Mutating a minibinder against a fungal-type protein kinase domain

The target is a fungal-type protein kinase domain-containing protein from Agaricomycetes.

Target sequence: MPYDPTIQTEAQYVDNLGSSATEDKFHATYNGILAHWFPTSRGYIIDHQEPEYIIVRHAGGYRNPLLIVELKRPSKWTAAGQNEVLDDLQTYIEGQFKPTQYNTIYGVGGIGLYWMVCKMEKSGGPQPTLVLDWQNNIASDASYTQFQTIANLVYNII

Starting binder: SKPGKDMTPEEKAEVRAKFQAKTEYFKGMIRAYAENKGIPESEMLKDIAEVKAYLQKKLEKALQ

Predicted structure:
Amino acid sequence: MPYDPTIQTEAQYVDNLGSSATEDKFHATYNGILAHWFPTSRGYIIDHQEPEYIIVRHAGGYRNPLLIVELKRPSKWTAAGQNEVLDDLQTYIEGQFKPTQYNTIYGVGGIGLYWMVCKMEKSGGPQPTLVLDWQNNIASDASYTQFQTIANLVYNII
Amino acid sequence: SKPGKDMTPEEKAEVRAKFQAKTEYFKGMIRAYAENKGIPESEMLKDIAEVKAYLQKKLEKALQ
């Protein structure tokens, strides 16, 4: 099932800005997508604490971070930028292991509309584990299906 | 982790070693990316330089 047409229209708008677009131009697209999967009606809060998004689930009186999103501008679609996103995700996820009760935190890296997913566990090694390799256009129908799989993994964190 | 001002010289040396190892790891990842895509390493020199600068900046911040 595709994303709402408004989300798709916003994604097309930012795609048309080209490779010189700044990171902030992508916040609305990512906000819409994250709100679709992690709505407050299901106990989630999207905490945008620049530079990253922290998806939090409130349950049983606890505030549990469980997904971190890090964005970079499209001009970072390079080998260096891909490694920098992963490094930033590692740093931010590690910073949330103390606040969260969960043993697993997922990371979404975005470079413009390109996206990937990794995860880390408290008991695991220091390197994030790849869950979904880089995909083009997070707002696409194909990406909707892939994110649905990712969202189900996140919903099942306990 | 503690601020750099509260670190012993030995703790600072360990942090520098960690960032040096991470630098070599990312250089290796960039070379592997280039091999996988059939890109000559000479075309990846800007990426390698960028990653080194990125990690040097993070090291400097960690030691403050």

Every structure and every change in binding described here comes from computation, not from measurement.

The first mutant carries A21E and Y25R, both in the binder's first helix. It is predicted to bind about as tightly as the starting design, which serves as the reference. Position 21 has no lasting contact with the target as either Ala or Glu. Tyr25 only grazes the target's loop residue Gln127, and Arg25 hydrogen bonds to it, but the new bond brings no evident net benefit. Neither mutation is kept.

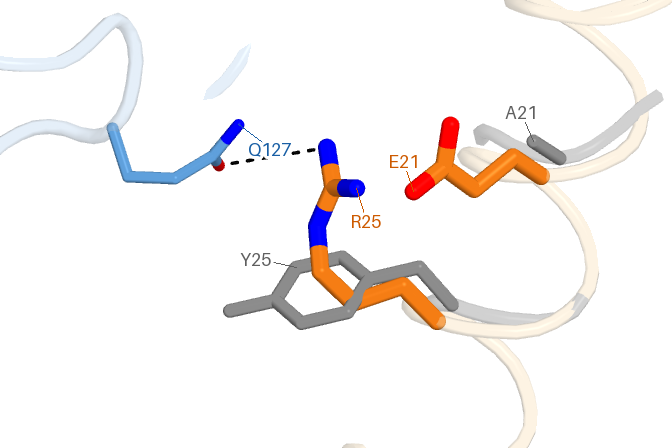
Y25R and A21E with target Gln127, showing old side chains in gray, new ones in orange and the target's residues in blue. Each close-up shows one of several predicted models, with close polar atoms joined by dashes; some don't hold up in repeat predictions, and the text doesn't count them.

E50W, in the binder's second helix, likely makes a far poorer binder than the reference. Glu50 forms a salt bridge with the target's Lys76 and rests against Ala80 and Glu84, despite sharing the charge of Glu84. With Trp there, the binder has no reliable placement on the target. Removing the repulsion apparently cannot make up for losing the bridge and adding a bulky ring. Glu50 stays.

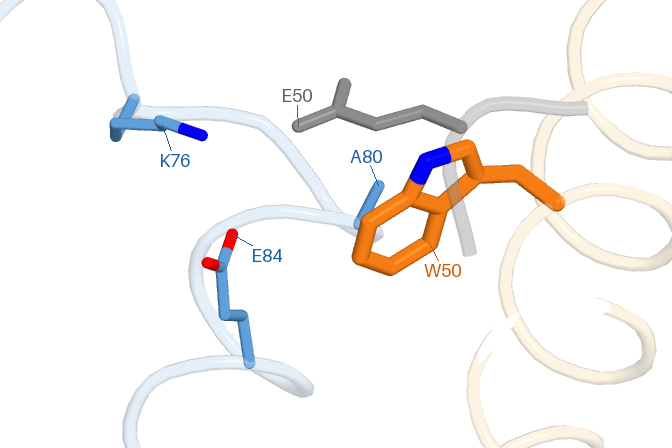
E50W with target Lys76, Ala80 and Glu84.

The next mutant combines Y25K and E50P and is computed to be much the weaker binder. No trustworthy complex emerges. Lys25 replaces a marginal contact with target Gln127, while Pro50 removes the bridge to target Lys76 and puts a residue with no backbone NH into a helix. Proline is the more obvious suspect, although the pair cannot be separated. Both are dropped.

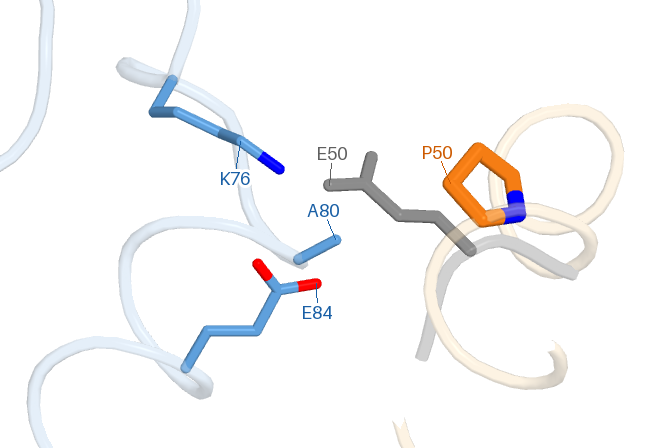
E50P, overlaid on the reference pose, with target Lys76, Ala80 and Glu84.

In the model, K22I together with E50I probably impairs recognition of the target severely. Lys22, in the binder's first helix, pairs with the target's Asp87, so this mutant gives up a salt bridge on each helix, and its position on the target becomes uncertain. Isoleucine offers nothing to either charged partner. The share of each mutation is unknown, but all three mutants lacking Glu50 are consistent with a need for its charge. The reference is unchanged.

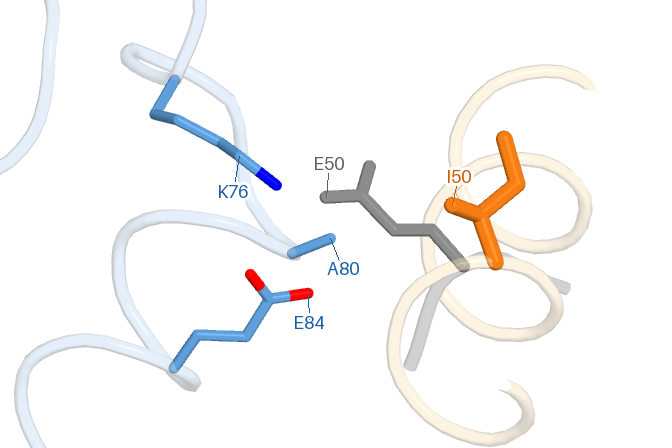
E50I, overlaid on the reference pose, with target Lys76, Ala80 and Glu84.

The mutant with Y25Q and I30M is expected to bind far less tightly than the reference. Ile30, in the first helix, lies against the target's Ala79, and Tyr25 brushes Gln127. The mutant finds no convincing binding mode. Methionine is still hydrophobic, but it is longer and more flexible than isoleucine and may fit poorly against a lone methyl group. Gln25 could also contribute, and neither mutation is retained.

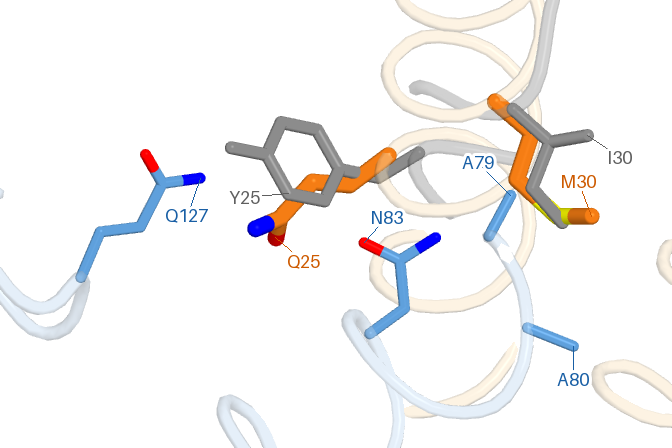
I30M and Y25Q with target Ala79, Ala80, Asn83 and Gln127.

I30E on its own likely gives a much poorer binder. The nonpolar contact with target Ala79 is traded for a carboxylate, and the complex can no longer be modelled with confidence. A charge is costly to bury beside an alanine, which cannot pair with it, and this plausibly accounts for the loss. Ile30 stays.

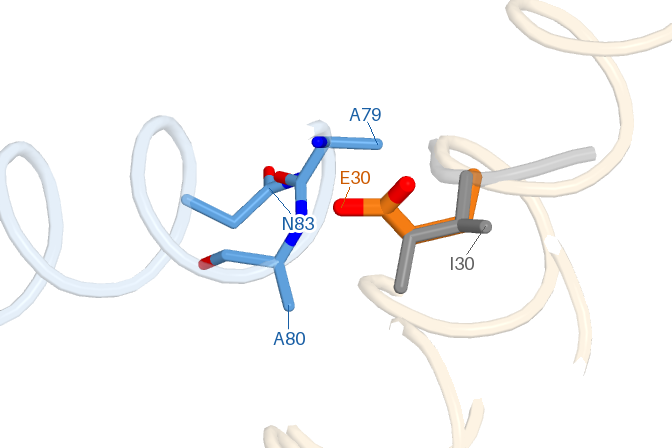
I30E, overlaid on the reference pose, with target Ala79, Ala80 and Asn83.

The F26V mutant, altered in the first helix, is predicted to be a stronger binder than the reference. Phe26 lies across Asn83 and Asp87 on the target's helix, whereas Val26 touches only Asn83. The binder's Lys22 now packs against Asp87 and hydrogen bonds to target Gln127. Its Tyr54 loses contact with Asp87 and a hydrogen bond to the backbone of target Glu84. The large ring may have been crowding a polar patch better served by lysine. F26V becomes the reference.

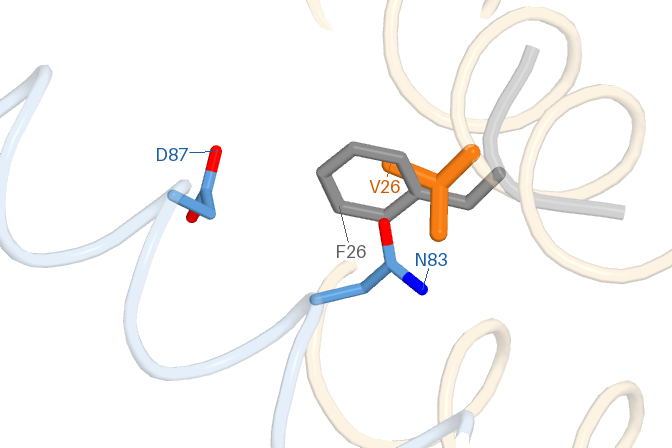
F26V with target Asn83 and Asp87.

According to the model, V26A with Y54F probably enhances recognition of the target. Ala26 keeps the contact with target Asn83. In the second helix, Tyr54 packs on target Glu84 and hydrogen bonds to Asp88, while Phe54, lacking the hydroxyl, lies against Glu84 and Asp87. The binder's Lys18 gains a salt bridge to target Glu94. Against this, Lys22 loses its two recent contacts, and binder Asp47 loses a hydrogen bond to the backbone of target Ala79. These mixed changes do not clearly explain the gain, and neither mutation can claim it alone. Both enter the reference.

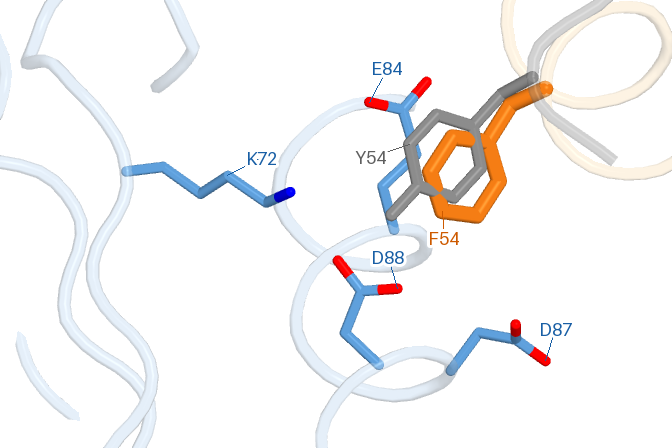
Y54F with target Lys72, Glu84, Asp87 and Asp88.

With F54S, the complex is computed to be far less tight than that of the reference. The Phe54 ring covers target Glu84 and Asp87, but serine is too short to hold any contact, and the binder's Lys58 also loses its hydrogen bond to target Thr91. New contacts from binder Asp47 and Val51 to target Ala80 do not compensate. The ring's broad surface seems to matter even against acidic side chains. Phe54 stays.

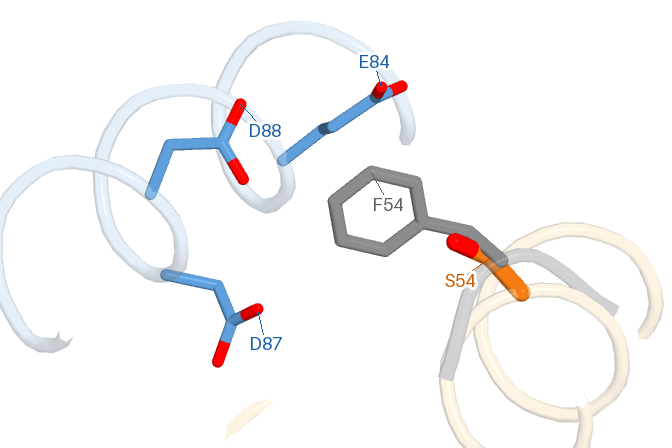
F54S with target Glu84, Asp87 and Asp88.

L55K, in the second helix, likely yields a far poorer binder. Leu55 only just reaches the target's Asp87. A lysine near that acid might look attractive, yet the mutant has no dependable pose. So light a contact does not explain so large a loss, and leucine may also help hold the binder's own helices together. The mutation is discarded.

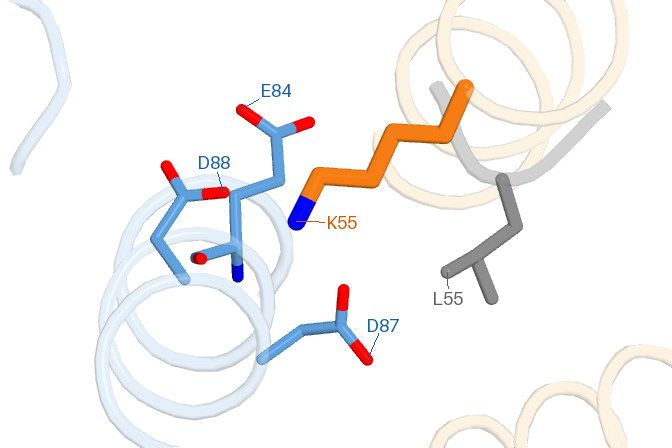
L55K, overlaid on the reference pose, with target Glu84, Asp87 and Asp88.

The A26N mutant is modelled as a weaker binder than the reference. Ala26 sits against target Asn83, while Asn26 hardly touches it and makes no hydrogen bond. Binder Val51 picks up a contact with target Ala80, which is not enough. Taken with the earlier Phe and Val, this suggests that position 26 suits a small nonpolar side chain. Ala26 stays.

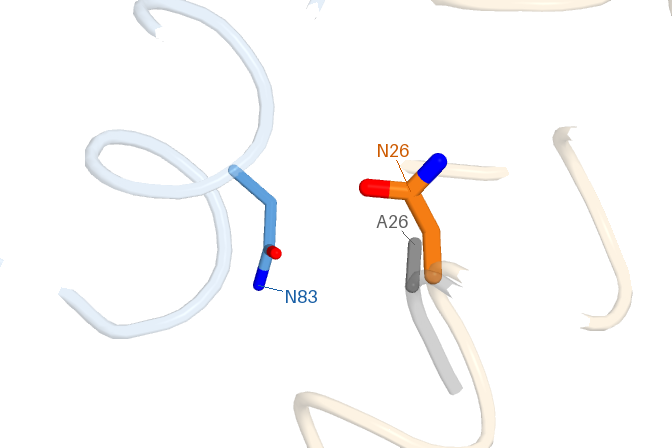
A26N with target Asn83.

Per the model, M29R with F54Y probably improves recognition of the target. Met29, in the first helix, merely skims target Asn83. Arg29 hydrogen bonds to it and packs against both Asn83 and Leu86, as suits a long side chain with a polar tip. The restored Tyr54 shifts its packing from target Glu84 and Asp87 to Glu84 and Asp88, and its hydroxyl bonds to Asp88 and the strand residue Lys72. The binder's Lys22 and Leu55 also close onto Asp87, and its Asp47 bonds to the backbone of target Ala80. Both sites gain hydrogen bonds, so the credit cannot be divided. This mutant becomes the reference.

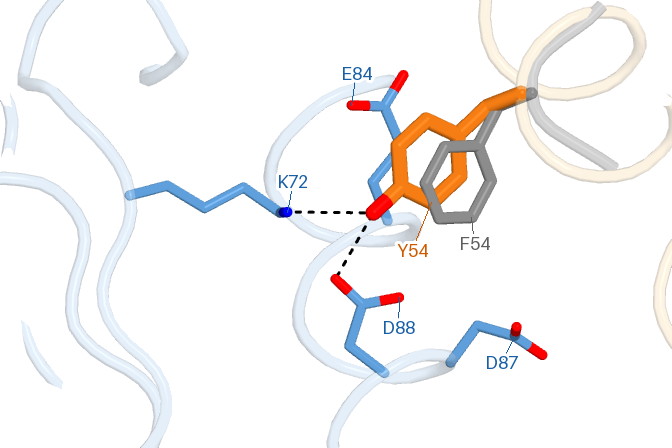
F54Y with target Lys72, Glu84, Asp87 and Asp88.

The L55N mutant is expected to hold the target far less tightly than the reference. Leu55 now packs against target Asp87, and Asn55 keeps no stable contact. The binder's Tyr54 turns toward Asp87 and lets go of target Lys72, Lys22 loses its packing on Asp87, and the bridge from Lys18 to target Glu94 breaks. With both lysine and asparagine faring badly, a hydrophobic residue at 55 appears to support the surrounding interface. Leu55 stays.

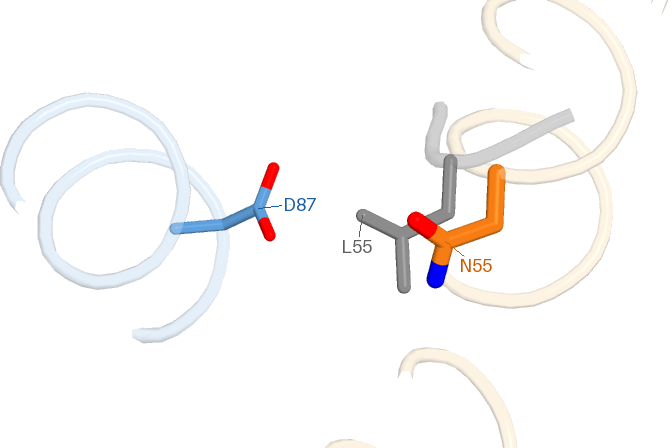
L55N with target Asp87.

K58L, further along the second helix, likely produces a much poorer binder. Lys58 forms salt bridges with the target's Asp87 and Asp88 and a hydrogen bond with Thr91. Leucine can make none of these, and the mutant does not settle into a credible pose. The adjacent aspartates appear to need a positive partner. Lys58 stays.

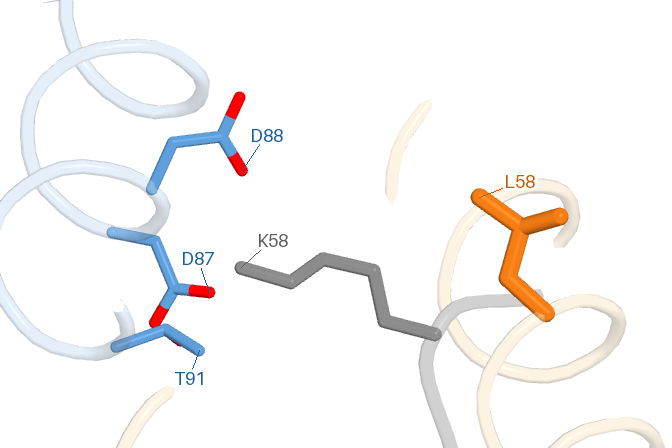
K58L, overlaid on the reference pose, with target Asp87, Asp88 and Thr91.

The K22R mutant is predicted to be neither stronger nor weaker than the reference. Lys22 packs on target Asp87, forms a salt bridge with it and hydrogen bonds to Gln90. Arg22 keeps the bridge, packs on Gln90 and hydrogen bonds to Thr91 instead. The preserved charge pair probably explains why the exchange is tolerated. The reference keeps Lys22.

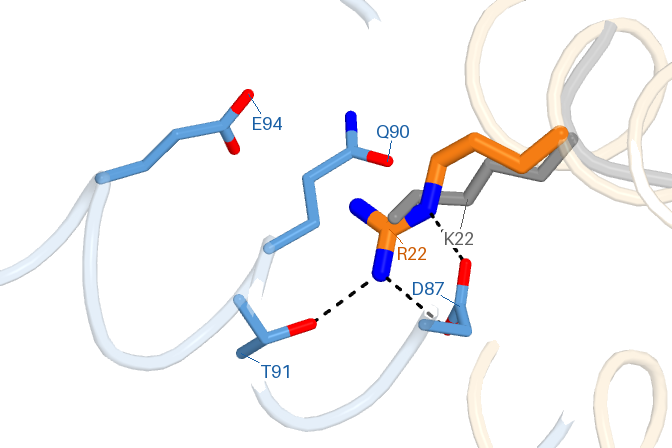
K22R with target Asp87, Gln90, Thr91 and Glu94.

In the model, I30Y probably impairs recognition of the target to a large degree. Ile30 still rests on target Ala79, and with tyrosine no well-defined complex forms. The ring may be too large for the space. Together with the Met and Glu mutants, this points to a need for a compact hydrophobic shape. Ile30 stays.

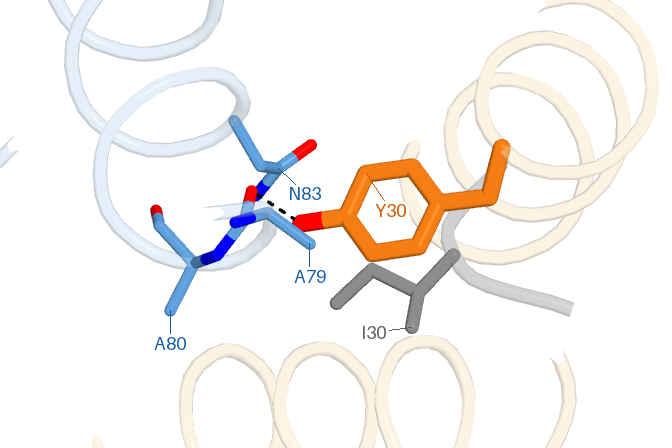
I30Y with target Ala79, Ala80 and Asn83.

The Y54R mutant is computed to bind far less tightly than the reference. Arg54 keeps the packing on target Glu84 and forms salt bridges with Asp87 and Asp88, but gives up the tyrosine's bond to Lys72 and its packing on Asp88. The binder's Lys22 and Leu55 lose their packing on Asp87, and Arg29 loses its hydrogen bond to target Asn83. New contacts from binder Tyr25 to target Leu86 and binder Val51 to Asn83 do not offset this. Lys22 and Lys58 already serve these aspartates, so another positive charge may add little while displacing a useful ring. Tyr54 stays.

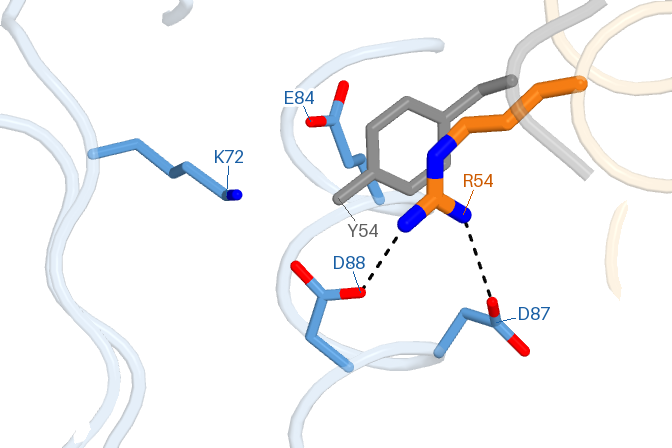
Y54R with target Lys72, Glu84, Asp87 and Asp88.

The best design overall is the reference that emerged from M29R with F54Y. It differs from the start only by F26A and M29R, since position 54 has returned to tyrosine. It is predicted to bind far better than the start, with a confidently modelled interface.

Final binder: SKPGKDMTPEEKAEVRAKFQAKTEYAKGRIRAYAENKGIPESEMLKDIAEVKAYLQKKLEKALQ

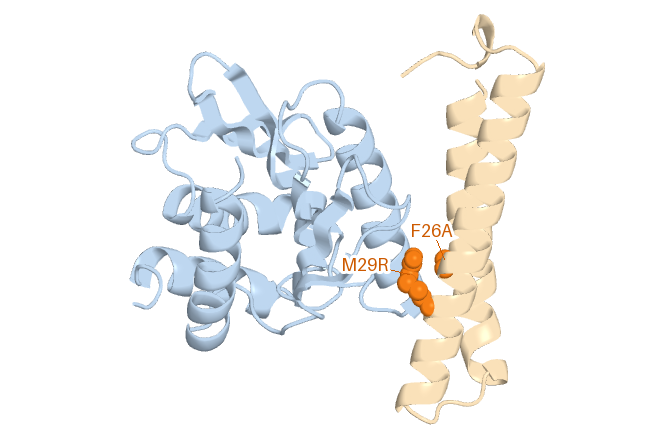
The whole final complex, with the target in pale blue, the binder in pale orange and the side chains that differ from the start as orange spheres.

The predictions favor a binder that lays two helices along the target's helical stretch from Ala79 to Glu94 and complements its charges. The target's Asp87 and Asp88 are best met by Lys at binder position 58 and Lys or Arg at 22, with Lys18 reaching target Glu94. Binder Glu50 should stay paired with target Lys76, even though Glu84 is near. Position 54 favors an aromatic ring against target Glu84, with Tyr also able to bond to Lys72 and Asp88.

Near the target's Ala79 and Ala80, the predictions favor Ile at binder position 30, alongside the untested contacts of Tyr33 and Asp47. Target Asn83 suits a small nonpolar residue at binder position 26, and the best design adds Arg29 beside it, though that mutation was never tested alone. Position 55 favors keeping Leu.

The changes to avoid are Phe or Asn at binder position 26, a charged or larger residue at 30, loss of the charge at 50 or 58, loss of the ring at 54 and a polar residue at 55. Extra salt bridges are not predicted to help when they come at the cost of close packing.